Student: The target is ribonuclease H from leotiomyceta: MVYGINLYADGGCRGNGNGQPGAIGAAAVLFKKRPGRWRSKHSVALPRNPPPTNQCAELTAVILALSKALEEYDKMLTQPRFDVTIHVDSKYAIGCMTEWIHKWRRNGWTNQRGEPVANRDLIMKASALDQRLKQLGSVYYQWIPRDENWRADQLCNENMDRQPIYI

The starting binder is a nanobody, numbered sequentially along its chain: EVQLVESGGGLVQAGGSLRLFCAASGFPLFIYSMAWLRQAPGKRREWVALIRLFGTTYYADSVKDRFTISRDNAKNTVSLQMNSLKPEDTAIYFCARVVNREARLWGQGTQVTVSS

A model of the two together, with the target as the first chain:
């Protein structure tokens, strides 16, 4: 038996272009637990230190989606083949997870100059979750246009609207 | 080698507190749900507390509001803070990795004894 889950994820930041301290970020994911209208929706605030970037938010959204997929699997009473599709509008996140990650896993997470790759800790977290899911089935990363990902974007904005304001 | 090692058990008087620790080696804790279970003499193992990947927690009714499960992903540890201990809490406490609502890997356990 094969069980399929489709997750939609997005990440974003505010306040990172004017030199203001206190840039904020959020990541969000949503998915259906069964066919129909019911949806699971989740969001998290990014840490403020160091100040978040769009790339950090996009990778955090992938981590959140992978984690929620594993939580859904862990709630099952059986062990089906588990096929996961993560829909994102970030070509950077897709490049990390589908193209560059294979080399990084072999070379100890270093770039061509022997330095740690950008966002290494986040990418390593995503890789560990991805590898666990790939032992259970398949993991696909599907690019979608931003206007097709508006619900995940809205969850990010709602999260950031609720975050405390600091000076 | 994949393993879980519990520590922090001991003898304590009723009303006291203990903090248990569980160290994982060979795998990162953050990719699994983790739990504490306990087994009193002559009884079956029972669930005590559960923490999911993004930090949502669940507790058995008998320990709710007295026990707190937490996870430190940087140290690769799970802990159980136990307050207001009762003699009925006397048991061997086990840390477990949870998949499909079942504990699939456990440690050796740590003894907690609560005296009257």
């Amino acid at each position: 038996m094969v069980y399929g889950i489709n997750l939609y994820a997005d990440g974003g930041c505010r306040g990172n272009g004017n030199g203001q301290p206190g840039a904020i970020g959020a990541a969000a994911v949503l998915f259906k637990k069964r066919p129909g209208r019911w949806r699971s929706k989740h969001s998290v605030a990014l840490p403020r230190n160091p100040p978040p970037t769009n790339q950090c938010a996009e990778l955090t959204a992938v981590i959140l989606a992978l984690s929620k997929a594993l939580e859904e699997y862990d709630k099952m009473l059986t062990q089906p083949r588990f096929d996961v599709t993560i829909h994102v509008d970030s070509k950077y996140a897709i490049g990390c997870m589908t193209e560059w990650i294979h080399k990084w896993r072999r070379n100890g997470w270093t770039n061509q100059r022997g330095e740690p790759v950008a966002n290494r800790d986040l990418i390593m977290k995503a890789s560990a979750l991805d590898q666990r899911l790939k032992q259970l089935g398949s993991v696909y990363y599907q690019w979608i246009p931003r206007d097709e990902n508006w619900r995940a974007d809205q969850l990010c904005n709602e999260n950031m609207d609720r975050q405390p304001i600091y000076i | 080698e994949v393993q879980l090692v519990e520590s922090g058990g001991g003898l304590v008087q009723a009303g006291g507190s203990l903090r248990l620790f569980c160290a994982a080696s060979g795998f990162p804790l953050f990719i699994y749900s983790m739990a504490w279970l306990r087994q009193a003499p002559g009884k079956r193992r029972e669930w005590v507390a559960l923490i999911r990947l993004f930090g949502t927690t669940y507790y058995a009714d008998s320990v709710k509001d007295r026990f707190t499960i937490s996870r430190d992903n940087a140290k690769n540890t799970v802990s159980l803070q136990m307050n207001s201990l009762k003699p009925e809490d006397t048991a061997i406490y086990f840390c477990a990795r949870v998949v499909n609502r079942e504990a699939r890997l456990w440690g050796q356990g740590t003894q907690v004894t609560v005296s009257s």

Tutor: All structures and binding effects here are computed estimates that await experimental confirmation.

Student: Binder Leu53 in CDR2 rests against target Ser67, Leu70 and Glu71, with a backbone hydrogen bond to Glu71, while binder Val98 grazes Asp74. How would affinity compare with Leu53Glu + Val98Lys?

Tutor: Predicted affinity is lower. The binder shifts pose, Glu53 forms a salt bridge with target Lys125, and Lys98 has no stable contact. A charge probably suits leucine's partly hydrophobic site poorly, though either mutation could contribute.

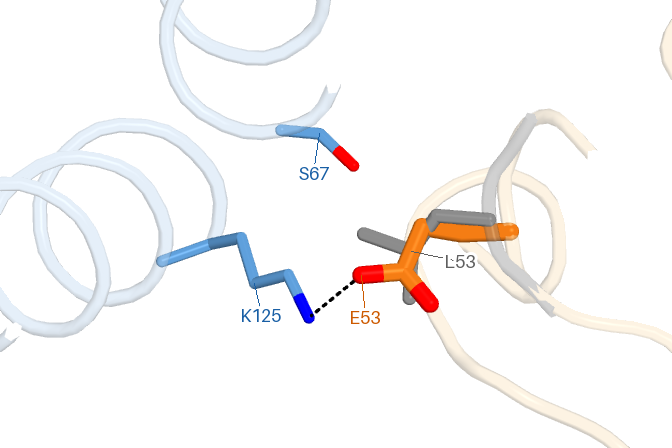
Leu53Glu near target Ser67 and Lys125, with the old binder overlaid on the new pose, the old side chain gray, the new orange and target residues blue. Dashes in these pictures mark polar contacts in a single prediction; the text counts only contacts that most of the models share.

Student: Binder Tyr32 in CDR1 lies against target Arg132, and binder Glu102 has no lasting contact. Would I regret ordering Tyr32Phe + Glu102Arg?

Tutor: No, predicted binding improves, and this becomes the parent sequence. Phe32 still meets Arg132, and Arg102 has no steady partner. Elsewhere, binder Asn100 gains a hydrogen bond to target Gln79. The contacts don't reveal which mutation helps.

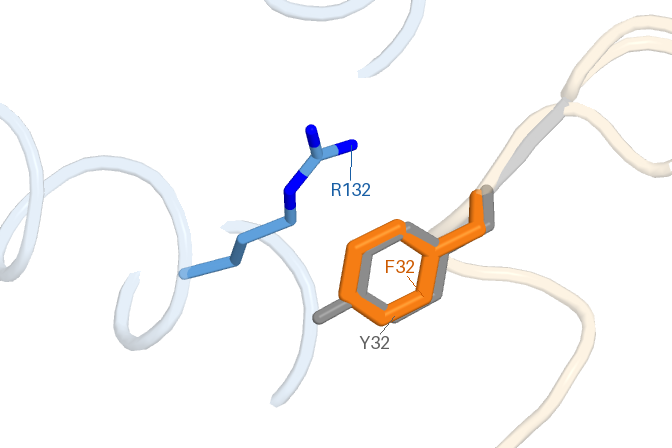
Tyr32Phe beside target Arg132.

Student: Binder Asn100 in CDR3 hydrogen-bonds to target Gln79 and the backbone of Tyr73, Asp74, Met76 and Thr78. Does Asn100Gly give the target a stronger partner?

Tutor: No, a weaker one is predicted. Glycine has only a backbone bond to Asp74, so losing the side-chain amide's network is the likely cost.

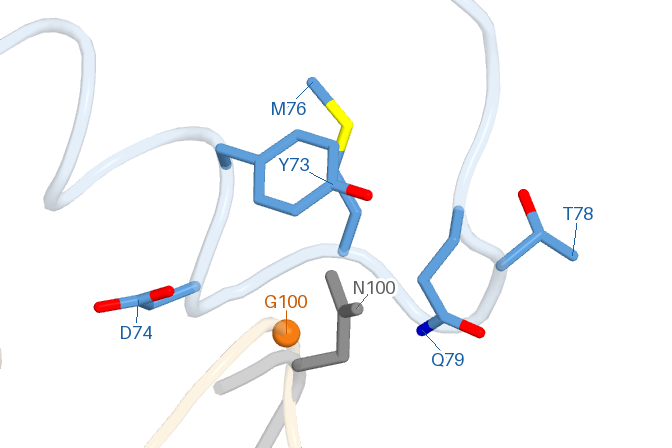
Asn100Gly among target Tyr73, Asp74, Met76, Thr78 and Gln79.

Student: Binder Phe30 leans on target Lys125 and Ala128. Is binding better with Phe30Met?

Tutor: No, it is predicted to be worse. Methionine keeps only Lys125, suggesting that the broad ring covers this helix better.

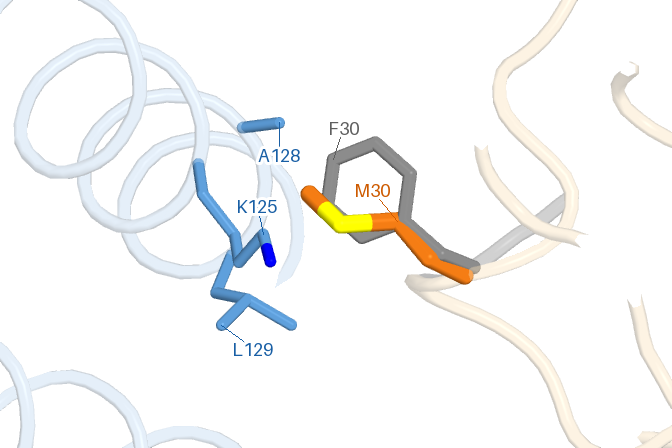
Phe30Met beside target Lys125, Ala128 and Leu129.

Student: Binder Phe54 touches target Val44 and Leu64, and its backbone bonds to Glu71. Imagine changing it along with that hydrogen-bonding asparagine: how does Phe54Ser + Asn100Lys compare?

Tutor: Computed affinity is far lower. Ser54 only brushes Glu71, while Lys100 keeps several bonds to the target backbone but loses those to Asp74 and Gln79. Lost hydrophobic contact and a disturbed network may both matter.

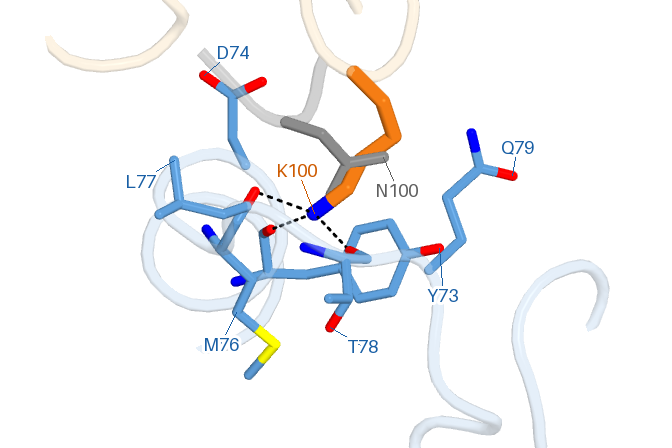
Asn100Lys among target Tyr73, Asp74, Met76, Thr78 and Gln79.

Student: Binder Val99 sits against target Tyr73. Would I regret Val99Gln?

Tutor: Not really; predicted binding is about unchanged, and the parent sequence stays. Glutamine trades that contact for glancing ones with target Asp74 and Arg132, so valine's packing seems dispensable.

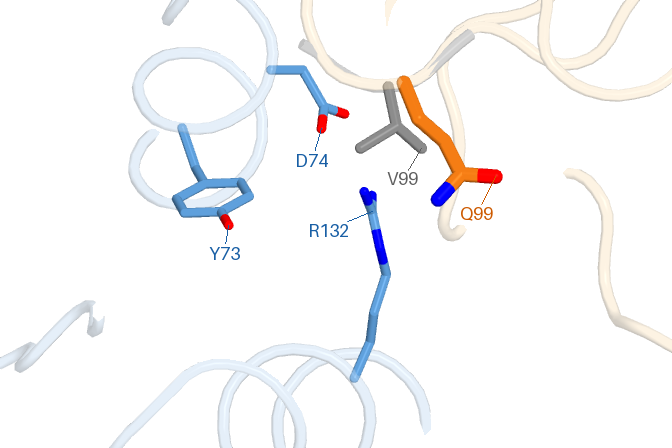
Val99Gln near target Tyr73, Asp74 and Arg132.

Student: Binder Ile31 nestles against target Ala128, Leu129 and Arg132, with a backbone bond to Arg132. Does Ile31Met make a stronger partner?

Tutor: No, a far weaker one in the predictions, with no reliable placement on the target. The site may need isoleucine's compact, branched shape, but there are no new contacts to check that against.

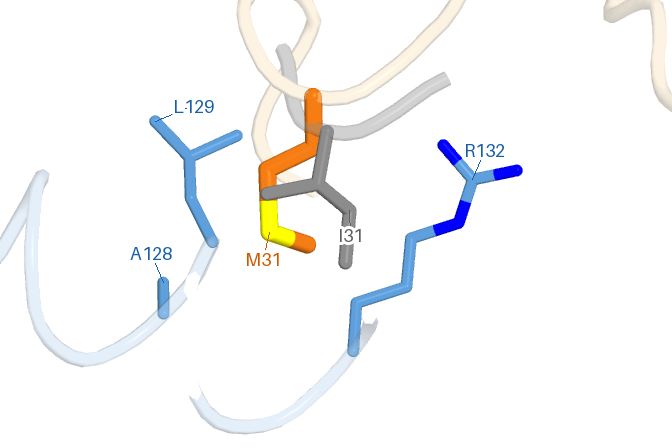
Ile31Met with target Ala128, Leu129 and Arg132.

Student: Binder Leu53 still contacts target Ser67, Leu70 and Glu71. Does the Leu53Lys mutant bind better?

Tutor: No, it is expected to bind far worse, and its pose is uncertain. Mutants with either charge here have now lost ground, which suggests a need for a hydrophobic side chain.

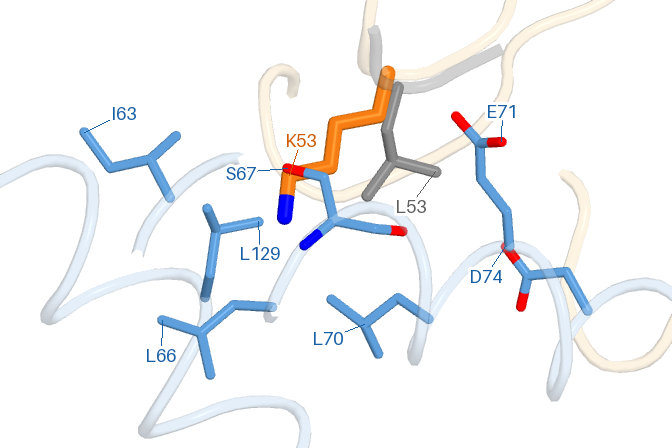
Leu53Lys overlaid on the earlier pose, near target Ser67, Leu70 and Glu71.

Student: Binder Arg52 lies along target Glu71 and Lys75. How would affinity compare with Arg52Tyr?

Tutor: Predicted affinity is higher, making this the parent sequence. Tyrosine keeps both contacts and adds target Asp74, which also gains a hydrogen bond from binder Ser33. The ring probably offers a packing surface without putting positive charge beside Lys75.

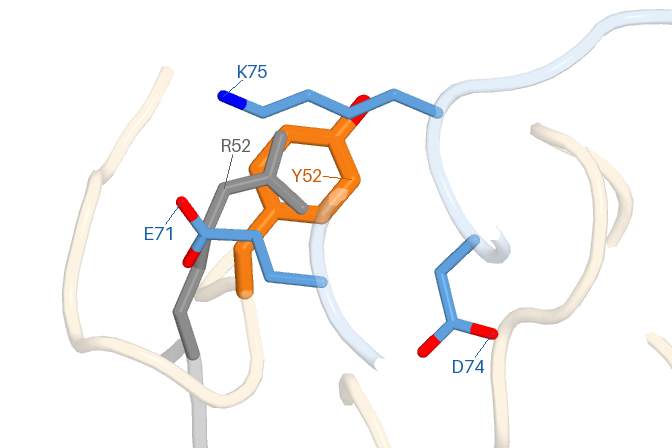
Arg52Tyr beside target Glu71, Asp74 and Lys75.

Student: Binder Phe32 rests on target Arg132. Is Phe32Glu an order I'd regret?

Tutor: Probably; modelled binding gets far worse, and no dependable pose emerges. Although glutamate could in principle pair with arginine, Arg132 seems to prefer an aromatic face.

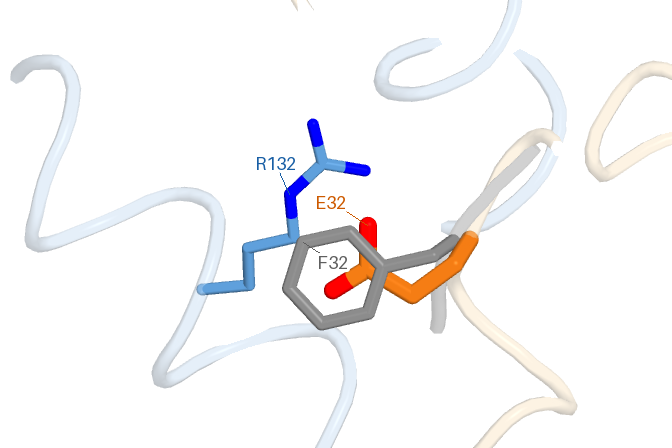
Phe32Glu overlaid on the earlier pose, beside target Arg132.

Student: Binder Ile31 meets target Ala128, Leu129 and Arg132, while binder Asn100 bonds to the backbone of Tyr73, Asp74 and Thr78. Could Ile31Leu + Asn100Leu make a stronger partner?

Tutor: No, a much weaker one is predicted. Leu31 keeps the same contacts, whereas Leu100 touches target Tyr73 and Gln79 without any hydrogen bonds. That loss is a plausible cause, but this mutant cannot separate the two mutations.

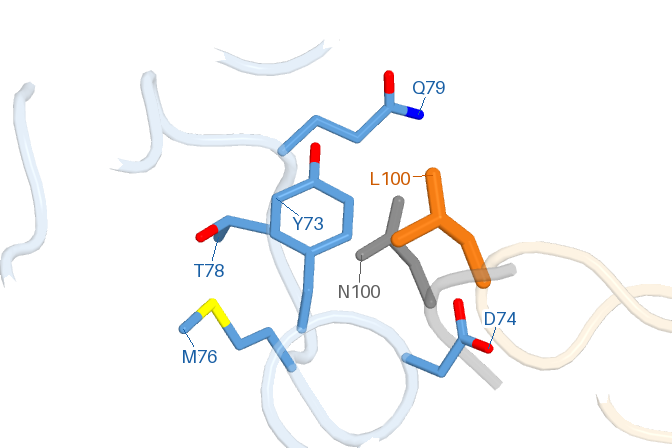
Asn100Leu among target Tyr73, Asp74, Thr78 and Gln79.

Student: Binder Tyr52 covers target Glu71, Asp74 and Lys75. Binder Arg101 bonds to the backbone of Asp74 and Lys75 and lies against Lys75 and Leu77. Is binding better with Tyr52Arg + Arg101Asn?

Tutor: No, it is computed to be far worse. Arg52 loses Asp74, and Asn101 loses Leu77 and the bond to Lys75. This undoes an earlier gain, and asparagine's shorter reach probably adds to the cost.

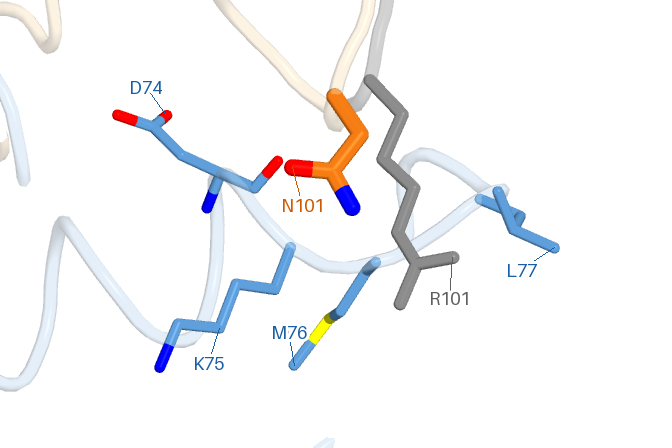
Arg101Asn beside target Asp74, Lys75, Met76 and Leu77.

Student: Binder Phe54 now touches target Val29, His42, Leu64, Ser67, Lys68 and Glu71. Imagine only Phe54Leu differs: what happens to affinity?

Tutor: It is predicted to rise, and this mutant becomes the parent sequence. Leucine keeps His42, Ser67, Lys68 and the backbone bond to Glu71. Having fewer contacts doesn't explain the gain; perhaps the smaller hydrophobic group fits more comfortably.

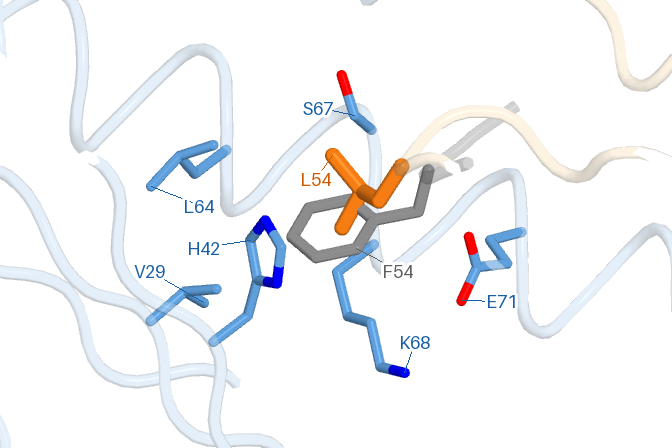
Phe54Leu among target Val29, His42, Leu64, Ser67, Lys68 and Glu71.

Student: Binder Thr56 just grazes target Glu71. Would I regret Thr56Ser?

Tutor: Not really; expected binding is about the same, so threonine stays. Serine only skims target Glu71 and Lys75, consistent with a peripheral position.

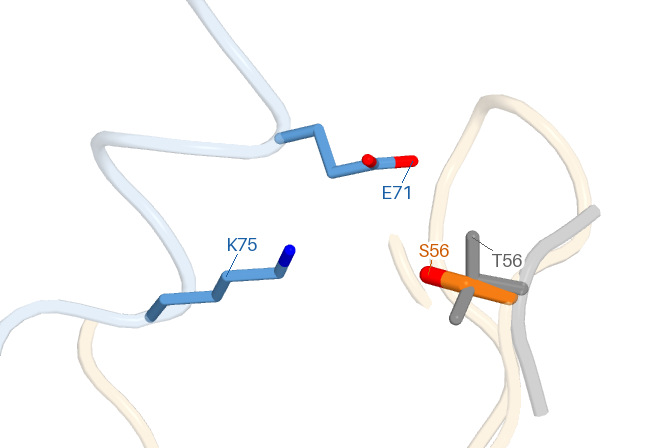
Thr56Ser near target Glu71 and Lys75.

Student: Binder Leu54 sits against target His42, Ser67 and Lys68. Does Leu54Asn give a stronger partner?

Tutor: No, a far weaker one is predicted. Asparagine touches only target Glu71, and binder Ser33 loses its side-chain bond to Asp74. As the serine-containing mutant hints, a small polar residue seems a poor substitute for hydrophobic packing here.

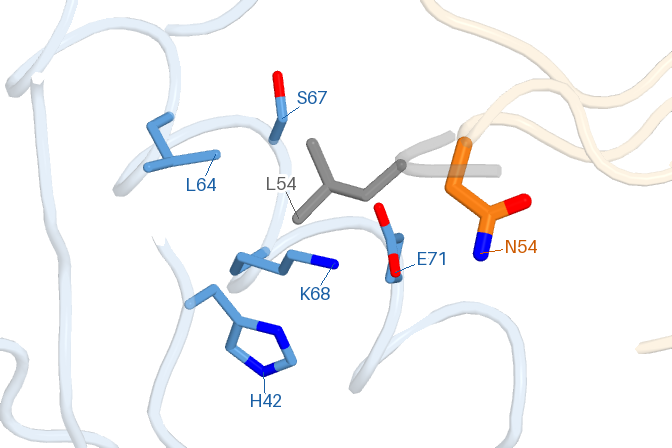
Leu54Asn among target His42, Ser67, Lys68 and Glu71.

Student: Binder Ile31 contacts target Ala128, Leu129 and Arg132, and binder Ser33 hydrogen-bonds to Asp74 through both backbone and side chain. Does Ile31Leu + Ser33Arg bind better?

Tutor: No, far worse by prediction. Leu31 loses its packing against Arg132. Arg33 forms a salt bridge with Asp74, but serine's bonds disappear, as does binder Tyr52's contact there. The charge pair apparently cannot offset the combined losses.

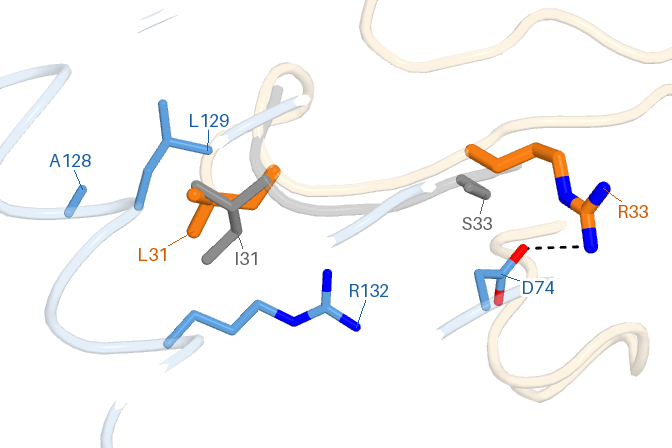
Ile31Leu + Ser33Arg with target Asp74, Ala128, Leu129 and Arg132.

Student: Given those bonds from binder Ser33 to target Asp74, how would Ser33Thr compare?

Tutor: Computed affinity is comparable, and the parent sequence keeps serine. Threonine makes the same bonds, presumably because it retains a hydroxyl on a small side chain.

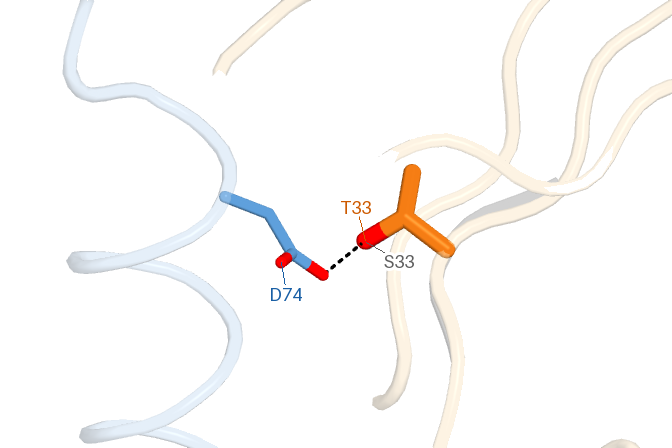
Ser33Thr beside target Asp74.

Student: And would I regret Ser33Arg alone, replacing that same partner of target Asp74?

Tutor: Probably; predicted binding gets worse. Arginine lies against Asp74 without the hydrogen bonds, and binder Tyr52 loses target Asp74 and Lys75, suggesting crowding. The drop is larger when Ile31Leu is included, so that mutation likely carries its own cost.

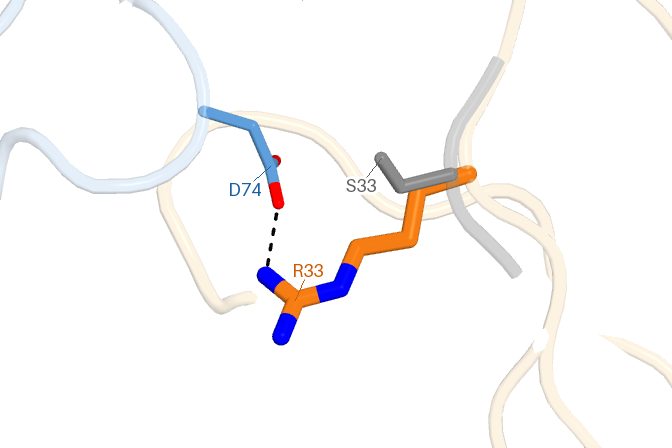
Ser33Arg beside target Asp74.

Student: Which design comes out best overall?

Tutor: The one carrying Tyr32Phe + Arg52Tyr + Phe54Leu + Glu102Arg, which has a confidently modelled interface and is predicted to bind far better than the start: EVQLVESGGGLVQAGGSLRLFCAASGFPLFIFSMAWLRQAPGKRREWVALIYLLGTTYYADSVKDRFTISRDNAKNTVSLQMNSLKPEDTAIYFCARVVNRRARLWGQGTQVTVSS

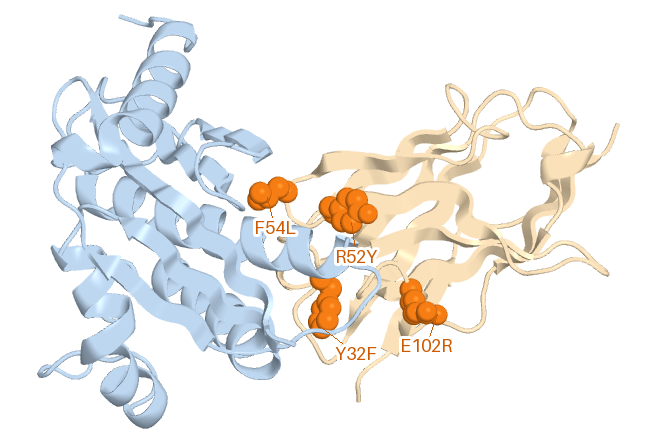
The final complex, with the target pale blue, the binder pale orange and side chains that differ from the start as orange spheres.

Student: So what does this target want from a binder?

Tutor: In CDR1, the predictions favor shaped hydrophobic groups against the target helix from Lys125 to Arg132: phenylalanine at 30, isoleucine at 31 and an aromatic ring at 32. At 33, they favor serine or threonine to bond with target Asp74.

In CDR2, they favor tyrosine over arginine at 52, beside target Lys75, and leucines at 53 and 54 against the helix around Ser67. In CDR3, they favor Asn100 and Arg101, which hydrogen-bond to the target backbone from Tyr73 to Thr78, where helix gives way to loop.

Binder positions 56 and 99 tolerate the mutations tried. The predictions argue against charge at 53, glutamate at 32, arginine at 33, small polar residues at 54 and replacing Asn100. Even conservative swaps at 31 look costly.